Engineer: What chemical problem does this site pose?

Analyst: It mixes greasy and charged surface. Aromatic rings, an isoleucine and prolines sit close to acids and bases, so a binder needs nonpolar side chains in some places and matched charges in others. The target is a cupredoxin domain-containing protein from Thalassomonas, and the sequence may be one domain of it. The binder is an antibody Fv.

Engineer: These are the starting sequences, numbered sequentially along each chain, with H: and L: marking the binder's heavy and light chains.

Target: MKTITALASLGLLLLSGLASAKQVEVSIYKKKFTPQQVVIAPGDTVIWRNKEKRQYHNVWFKQFSKEEPDIFFPGETFEQRFDKEGTYPYECGPHPKMTGTVIVKAG

Starting binder: VH: QVQLVQSGGEVKKPGASVKVSCKASGYTFTNYYISWVRQAPGQGLEWMGWIVPSSGLTNYEQKFQGRVTMTTDTSTGTAYMELRSLTSDDTAVYYCARIPRVKVGKAPTLLIDVWGQGTTVTVSS VL: DIQLTQSPDSLAVSLGERATINCKSSQSFVQNKYVGNLLAWYQQKPGQPPKLLIYWASIRASGVPDRFSGSGSGTDFTLTISSLQAEDVAVYYCQQFYNMLYTFGGGTKVDIK

Here is the predicted structure of the unmutated complex.
């Protein structure tokens, strides 16, 4: 009964409420992060998509890293998973007036 | 071995369209942009545009806006360029080429590093 | 927006002699910490696709012989072949990347005198 036992165990785990982490997209267009503020739960991922025609950007969490991250060009994405509750402000290094915030809180 | 292998030559009449394919192999297709460049007989290189395979985002040279459509099929690693409303001025060899996202230090190279063999499109009445 | 003017249109040089090709940009390029001076040089032999020679104005691509060198900044750039070989007969193109667009110069045909 090896195969049936394994399938039943996997089925039970899925039914016991193992939920997938969510992904939330932030669009980058006309030097703006949209939405400018996102609220997510611990374990969720934010995806920034560069929708510009010509402009490169990055997503820099300056309070958490002194090293500026690489830029990404139109059509590229940046992903970041957040495991800890908190408020995570960020900016675009090339365009410091472009700002946004990720808020991570238990739901 | 990184390769870009293009579809065969075509003869078209004015007013028709042409769709050139470019099959990539030997690398991760979605890690590179694809550029299209053409060269009329006896003339220089003319950049037409580029496409980001992972998203389908395009940027076209102004003179081709409205006449060109660049697409990719990421499941087959193939890029396509369609040029519409052909005239005799569109007679050229059409190249696909890739643009790496590789940096040297912190600076991007953004060079066109690998070229397809070219596809001759002849537009005649 | 960017125009690249190459000179001369054609050049005949004796075997073993120096060939010098110029590329002038309509706008000055300023390197910044995100995007450098992205001027490149390509070689195209008859019936072949172009091949990259030089990037960032002066950096030789992998496998390119030492006789090829690039220099220049701002608006004025030069490709030099220090000792022309028979296999160097080709058309040479400069190319600039600016504002997500690529622009090629008109080309310079190099022949043996």
């Amino acid at each position: 009964m090896k195969t049936i036992t394994a399938l039943a165990s996997l089925g039970l785990l899925l039914l016991s409420g193992l939920a997938s982490a969510k992904q939330v997209e932030v669009s980058i267009y006309k030097k703006k992060f949209t939405p400018q503020q996102v609220v997510i739960a611990p374990g969720d991922t934010v995806i920034w998509r560069n929708k510009e025609k010509r402009q490169y950007h990055n997503v820099w969490f300056k309070q958490f890293s002194k090293e500026e991250p690489d830029i990404f060009f139109p059509g590229e994405t940046f992903e970041q998973r957040f495991d800890k509750e908190g408020t995570y402000p960020y900016e675009c290094g090339p365009h410091p007036k472009m700002t946004g915030t990720v808020i991570v809180k238990a739901g | 071995q990184v390769q870009l292998v293009q579809s065969g030559g075509e003869v078209k009449k004015p007013g028709a369209s042409v769709k050139v394919s470019c099959k990539a192999s030997g690398y991760t297709f979605t890690n590179y942009y694809i550029s299209w460049v053409r060269q009329a007989p006896g003339q220089g290189l003319e950049w037409m545009g580029w496409i980001v395979p992972s998203s389908g985002l395009t940027n076209y040279e102004q003179k081709f806006q409205g006449r060109v459509t660049m697409t990719t099929d990421t499941s087959t690693g193939t890029a396509y360029m369609e040029l519409r409303s052909l005239t005799s001025d569109d007679t050229a060899v059409y190249y696909c080429a890739r643009i790496p996202r590789v940096k040297v230090g912190k600076a991007p190279t953004l060079l066109i590093d690998v070229w397809g063999q070219g596809t001759t499109v002849t537009v005649s009445s | 927006d960017i125009q690249l003017t190459q000179s001369p249109d054609s050049l005949a040089v004796s075997l073993g002699e120096r060939a010098t090709i110029n590329c002038k940009s309509s706008q000055s390029f300023v390197q910044n910490k995100y995007v450098g001076n992205l001027l490149a040089w390509y070689q195209q032999k008859p019936g072949q696709p172009p091949k990259l020679l030089i990037y960032w104005a002066s950096i030789r691509a992998s496998g390119v012989p030492d006789r090829f060198s690039g220099s220049g900044s701002g608006t004025d750039f030069t490709l030099t072949i220090s000792s022309l070989q028979a296999e160097d007969v080709a058309v040479y193109y400069c190319q600039q990347f600016y504002n997500m667009l690529y622009t090629f110069g008109g080309g310079t045909k190099v022949d043996i005198k």

Analyst: Every structure and every ranking here comes from computation, not from an experiment. Whether any of these designs really binds is unknown.

Engineer: The starting design is the first template, and the model gives it no trustworthy placement on the target. The first design makes two edits, H:Y33E in CDR-H1 and H:L110F in CDR-H3. What the old Tyr and Leu touch is therefore unclear. How does the pair fare?

Analyst: It is predicted to bind worse than the template, which stays unchanged. The new Glu and Phe have no reliable placement either, so contacts cannot explain the result or separate the two edits.

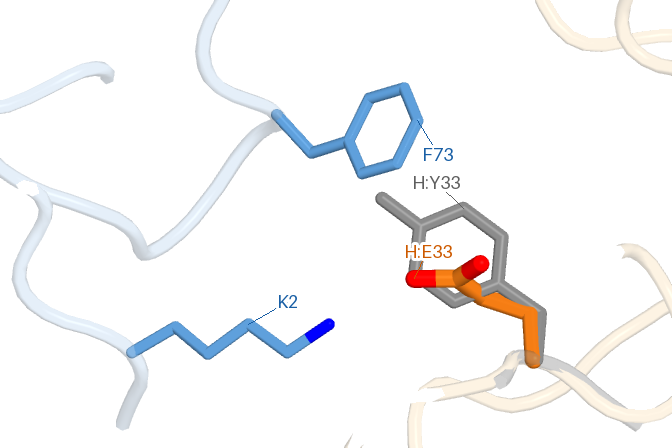
H:Y33E with target Lys2 and Phe73; the old side chain is gray, the new one orange and the target blue. Throughout, dashed lines are the polar contacts of just the one model drawn; the text goes by what most predictions agree on, which may be fewer bonds.

Engineer: The next design combines H:T58L in CDR-H2 with L:Y34M in CDR-L1. Again, the old contacts are uncertain. What happens when both positions become nonpolar?

Analyst: The prediction is worse binding than the template, so neither edit is kept. With no dependable pose before or after, the cause stays open.

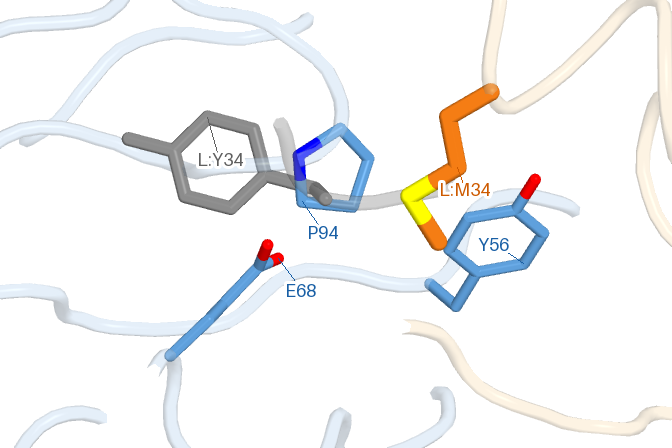
L:Y34M with target Tyr56, Glu68 and Pro94.

Engineer: Now a single edit in CDR-L1, L:N32D. It swaps a neutral amide for an acid of similar size, and the old Asn has no clear contacts. Does the charge matter?

Analyst: This design is predicted to bind better, and L:N32D enters the template. L:Asp32 now hydrogen-bonds to target Tyr56 and His95 and rests against His95. A negative charge probably suits this polar pair, though the old pose is too uncertain for a direct comparison.

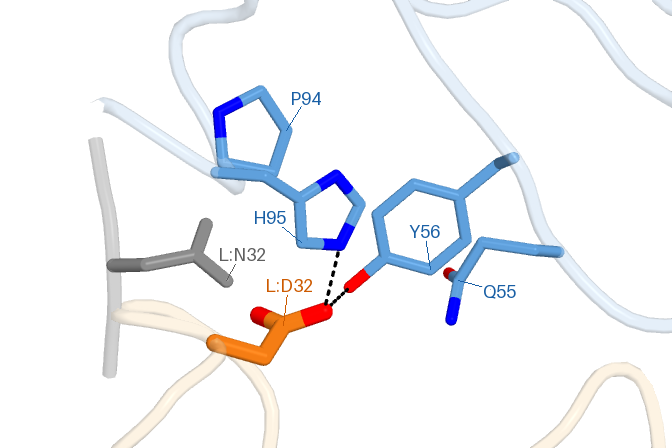
L:N32D with target Gln55, Tyr56, Pro94 and His95.

Engineer: The next design pairs H:K103R in CDR-H3 with L:N99M in CDR-L3. H:Lys103 lies against target Glu68 and hydrogen-bonds to its backbone, while L:Asn99 touches target Arg54. What do the larger side chains do?

Analyst: Together they are predicted to bind better than the template, and both carry forward. H:Arg103 keeps its earlier contacts, adds a salt bridge with target Glu68 and reaches target Pro69 and Asp70. Its own backbone also hydrogen-bonds to Asp70. L:Met99 still lies against target Arg54. The wider contact of Arg may help, but the pair does not show which edit matters.

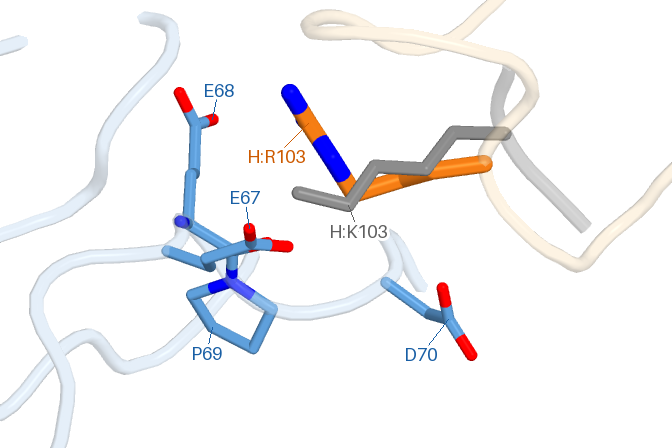
H:K103R with target Glu67, Glu68, Pro69 and Asp70.

Engineer: Two neighbors in CDR-L1 change next, L:Q31I and L:D32T. The backbone of L:Gln31 hydrogen-bonds to target Lys31, and L:Asp32 bonds to and lies against target Tyr56 and His95. Can uncharged side chains stand in?

Analyst: Predicted binding is far worse, and the template keeps Gln and Asp. Neither new residue has a reliable placement. Losing the acid at L:32 may contribute, since Thr has no charge, but L:Q31I changes at the same time.

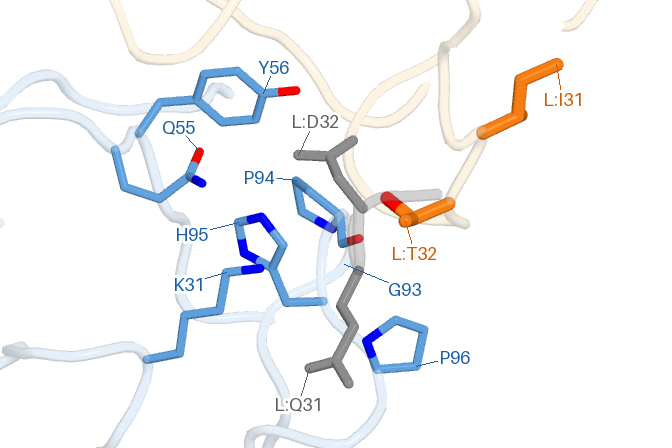
L:Q31I and L:D32T near target Lys31, Tyr56 and His95.

Engineer: L:Y34F removes only a hydroxyl in CDR-L1. L:Tyr34 hydrogen-bonds to target Glu68 and lies against Glu68 and Pro94. Is the ring enough?

Analyst: Not on this template: the design is predicted to bind worse, and Tyr stays. L:Phe34 settles against target Tyr56 and Ile71 instead. Elsewhere, H:Arg103 loses its salt bridge with target Glu68, and L:Asp32 loses its contacts with His95. Those wider losses may matter as much as the missing hydroxyl.

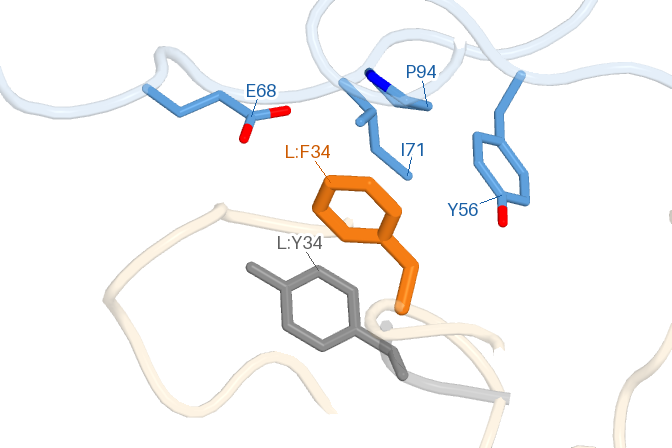
L:Y34F with target Tyr56, Glu68, Ile71 and Pro94.

Engineer: The next design joins H:Y33R in CDR-H1 with L:M100S in CDR-L3. H:Tyr33 lies against target Phe73 and Glu76 and hydrogen-bonds to Glu76. L:Met100 covers target Arg54, Gln55, Tyr56, Phe73 and Pro74. What follows?

Analyst: A far worse result is predicted, and neither edit is kept. Both new residues lack a dependable placement. Ser is small and polar, a poor substitute for Met's broad nonpolar contact, but the change at H:33 could be equally responsible.

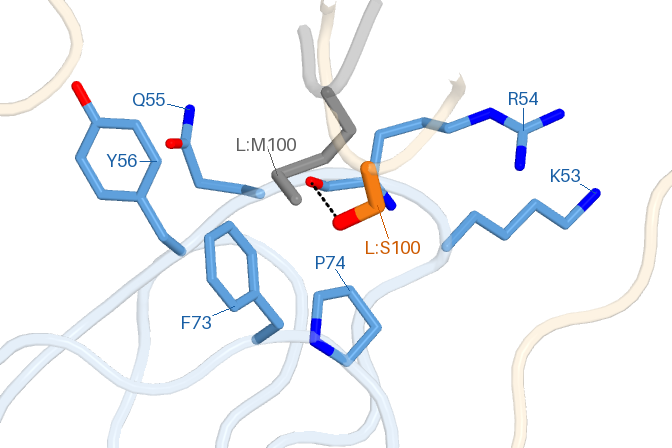
L:M100S with target Lys53, Arg54, Gln55, Tyr56, Phe73 and Pro74.

Engineer: Here L:Y34V comes with L:M99N. L:Tyr34 has the same contacts with target Glu68 and Pro94 as before, and L:Met99 lies against target Arg54. Does a smaller nonpolar residue work at L:34?

Analyst: The pair is predicted to bind worse than the template, which does not change. L:Val34 touches target Gly93 and Pro94, and L:Asn99 still meets Arg54. H:Arg103 loses its salt bridge with target Glu68, and L:Asp32 loses its hydrogen bonds to Tyr56 and His95. Val has neither ring nor hydroxyl, which may weaken this corner, though L:M99N remains a possible factor.

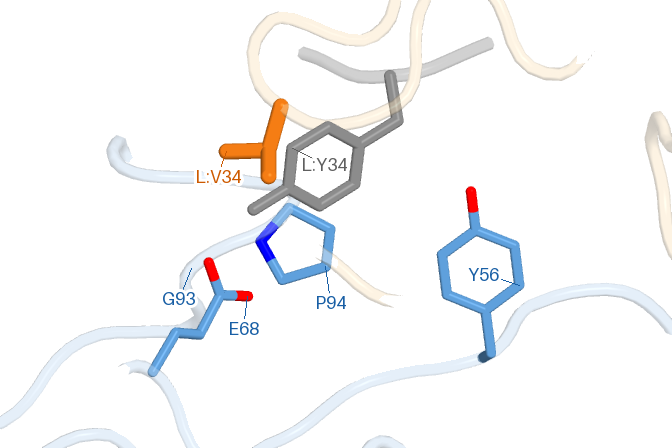
L:Y34V with target Tyr56, Glu68, Gly93 and Pro94.

Engineer: H:P108F is a single edit in CDR-H3. H:Pro108 touches only target Ile71. What does an aromatic ring do there?

Analyst: It is predicted to bind better, so H:P108F joins the template. H:Phe108 contacts target Asp70, Ile71 and Phe73, and the whole pose shifts. H:Tyr33 trades its contacts with Phe73 and its hydrogen bond to Glu76 for one to the backbone of Pro74. H:Val52 moves from Glu76 to Gly75, and H:Asn59 gains a hydrogen bond to the backbone of Lys53. The larger nonpolar ring probably suits the greasy patch better than Pro does.

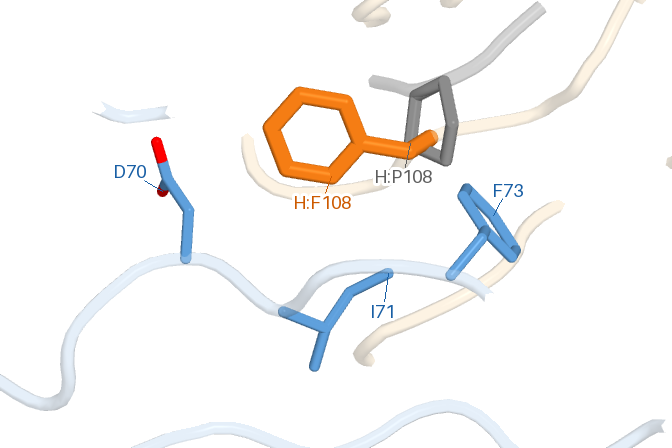
H:P108F with target Asp70, Ile71 and Phe73.

Engineer: L:V35G strips a side chain from CDR-L1. L:Val35 lies against target Tyr56 and Phe73. How much does that small contact count?

Analyst: A great deal, by this prediction: binding is far worse, and Val stays. L:Gly35 makes no lasting target contact. The pose shifts again, with H:Tyr33 returning to target Phe73 and Glu76 and H:Trp50 meeting Phe73, while the contacts newly made with Pro74, Gly75 and Lys53 disappear. Gly has no side chain to fill the nonpolar space, which likely explains at least part of the loss.

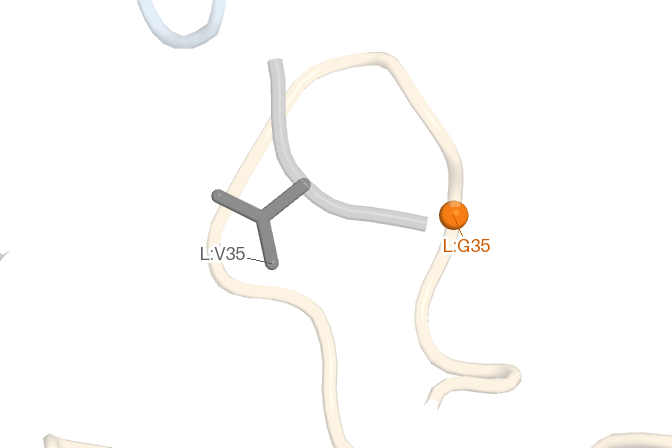
L:V35G, with no target residue close enough to be drawn.

Engineer: Now H:S55D in CDR-H2 comes with L:L39P in CDR-L1. Neither old residue holds a lasting contact with the target. Does the pair change anything?

Analyst: Yes, the design is predicted to bind better, and both edits carry forward. H:Asp55 forms a salt bridge with target Arg49, whereas L:Pro39 still touches nothing on the target. The opposite charges make H:S55D the likelier contributor, but L:L39P is not tested alone.

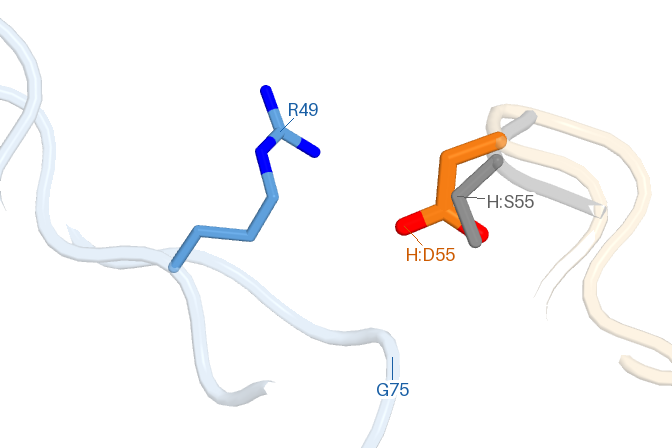
H:S55D with target Arg49 and Gly75.

Engineer: L:Y98H changes a CDR-L3 residue that has no stable target contact. Does it register?

Analyst: Predicted binding is about the same, and the template keeps Tyr. L:His98 makes no steady contact either, which fits a position facing little of the target.

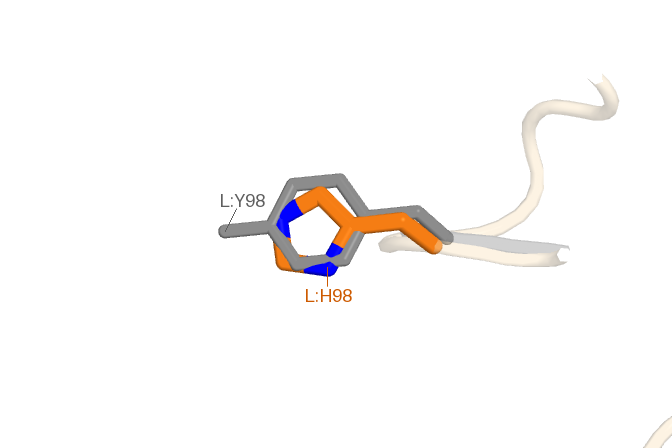
L:Y98H, with no target residue close enough to be drawn.

Engineer: H:R103K restores the starting residue in CDR-H3. On the current template, H:Arg103 forms a salt bridge with target Asp70. Is Arg required?

Analyst: Apparently not, since this design is predicted to bind about as well as the template. Arg is retained. H:Lys103 makes the same salt bridge, so a positive charge may be what counts here.

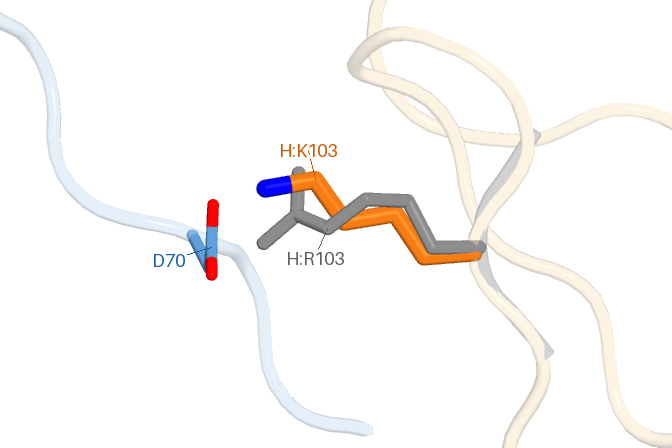
H:R103K with target Asp70.

Engineer: The next design combines H:S54N in CDR-H2 with L:L101M in CDR-L3. H:Ser54 only grazes target Gly75, and L:Leu101 lies against target Arg54. What changes?

Analyst: Little in predicted binding, which is about the same, so the template stands. H:Asn54 now reaches target Met1, and L:Met101 still lies against Arg54. Leu and Met are both nonpolar and similar in bulk, which may be why that exchange is tolerated.

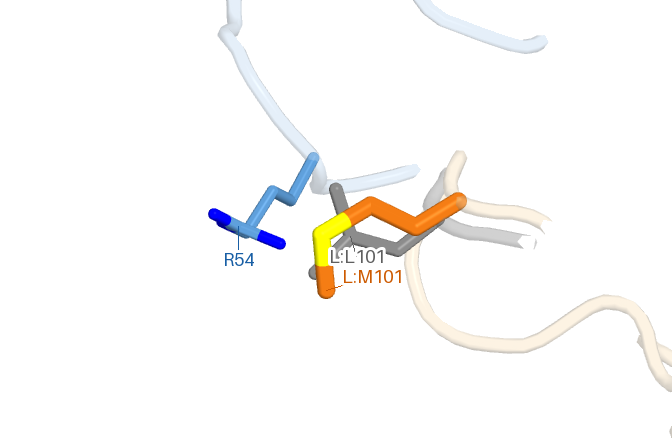
L:L101M with target Arg54.

Engineer: L:Y34F returns, now on the current template. L:Tyr34 touches target Tyr56, Glu68, Ile71 and Pro94 and hydrogen-bonds to Glu68. Does the hydroxyl matter here?

Analyst: Hardly, as predicted binding is about the same, and Tyr remains. L:Phe34 keeps all four neighbors and loses only the hydrogen bond. The ring's contacts probably carry most of the value on this template.

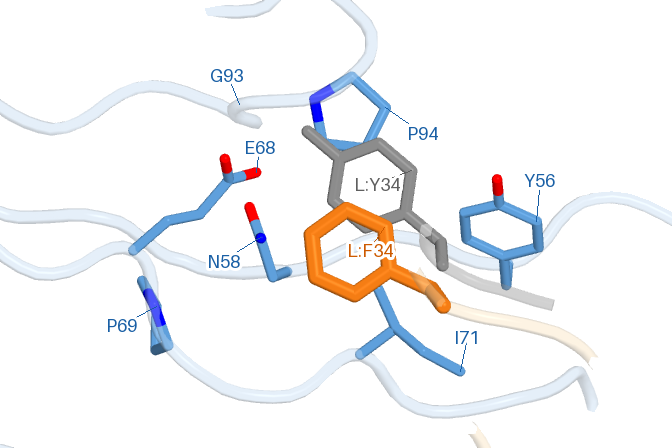
L:Y34F with target Tyr56, Glu68, Ile71 and Pro94.

Engineer: Which design is best overall?

Analyst: The current template, with L:N32D, H:K103R, L:N99M, H:P108F, H:S55D and L:L39P. It is predicted to bind far better than the start, and its modelled interface is now confident.

Final binder: VH: QVQLVQSGGEVKKPGASVKVSCKASGYTFTNYYISWVRQAPGQGLEWMGWIVPSDGLTNYEQKFQGRVTMTTDTSTGTAYMELRSLTSDDTAVYYCARIPRVRVGKAFTLLIDVWGQGTTVTVSS VL: DIQLTQSPDSLAVSLGERATINCKSSQSFVQDKYVGNLPAWYQQKPGQPPKLLIYWASIRASGVPDRFSGSGSGTDFTLTISSLQAEDVAVYYCQQFYMMLYTFGGGTKVDIK

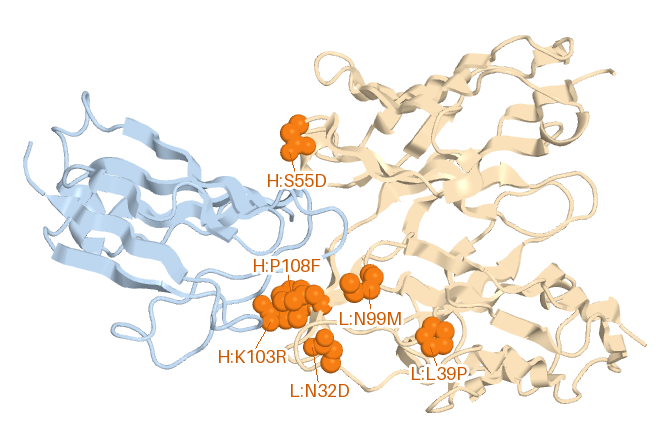
The whole final complex, with the target pale blue, the binder pale orange and the side chains that differ from the start as orange spheres.

Engineer: What does this target want from a binder?

Analyst: The predictions favor a nonpolar core around target Tyr56, Ile71, Phe73 and Pro74. H:Phe108 and L:Val35 have the clearest support there, because each is tested alone. L:Met100 also belongs to this core, though its replacement by Ser is tested only alongside H:Y33R. L:34 favors an aromatic ring: Phe matches Tyr on the final template but not on an earlier one, and Met and Val fare worse only in paired designs.

Around that core, charges should be matched. An acid at L:32 is favored for target Tyr56, and a base at H:103, Lys or Arg, meets target Asp70. An acid at H:55 can pair with target Arg49, with some doubt because L:L39P comes along. In the final model, L:Lys33 also pairs with target Glu68, and H:Arg101 with target Glu76, but neither position is varied.

H:Tyr33 is best kept, since both Glu and Arg there appear in worse designs, though never alone. The main thing to avoid is emptying the core, as L:V35G does. Removing the acid at L:32 also looks risky, while L:98 offers little to gain.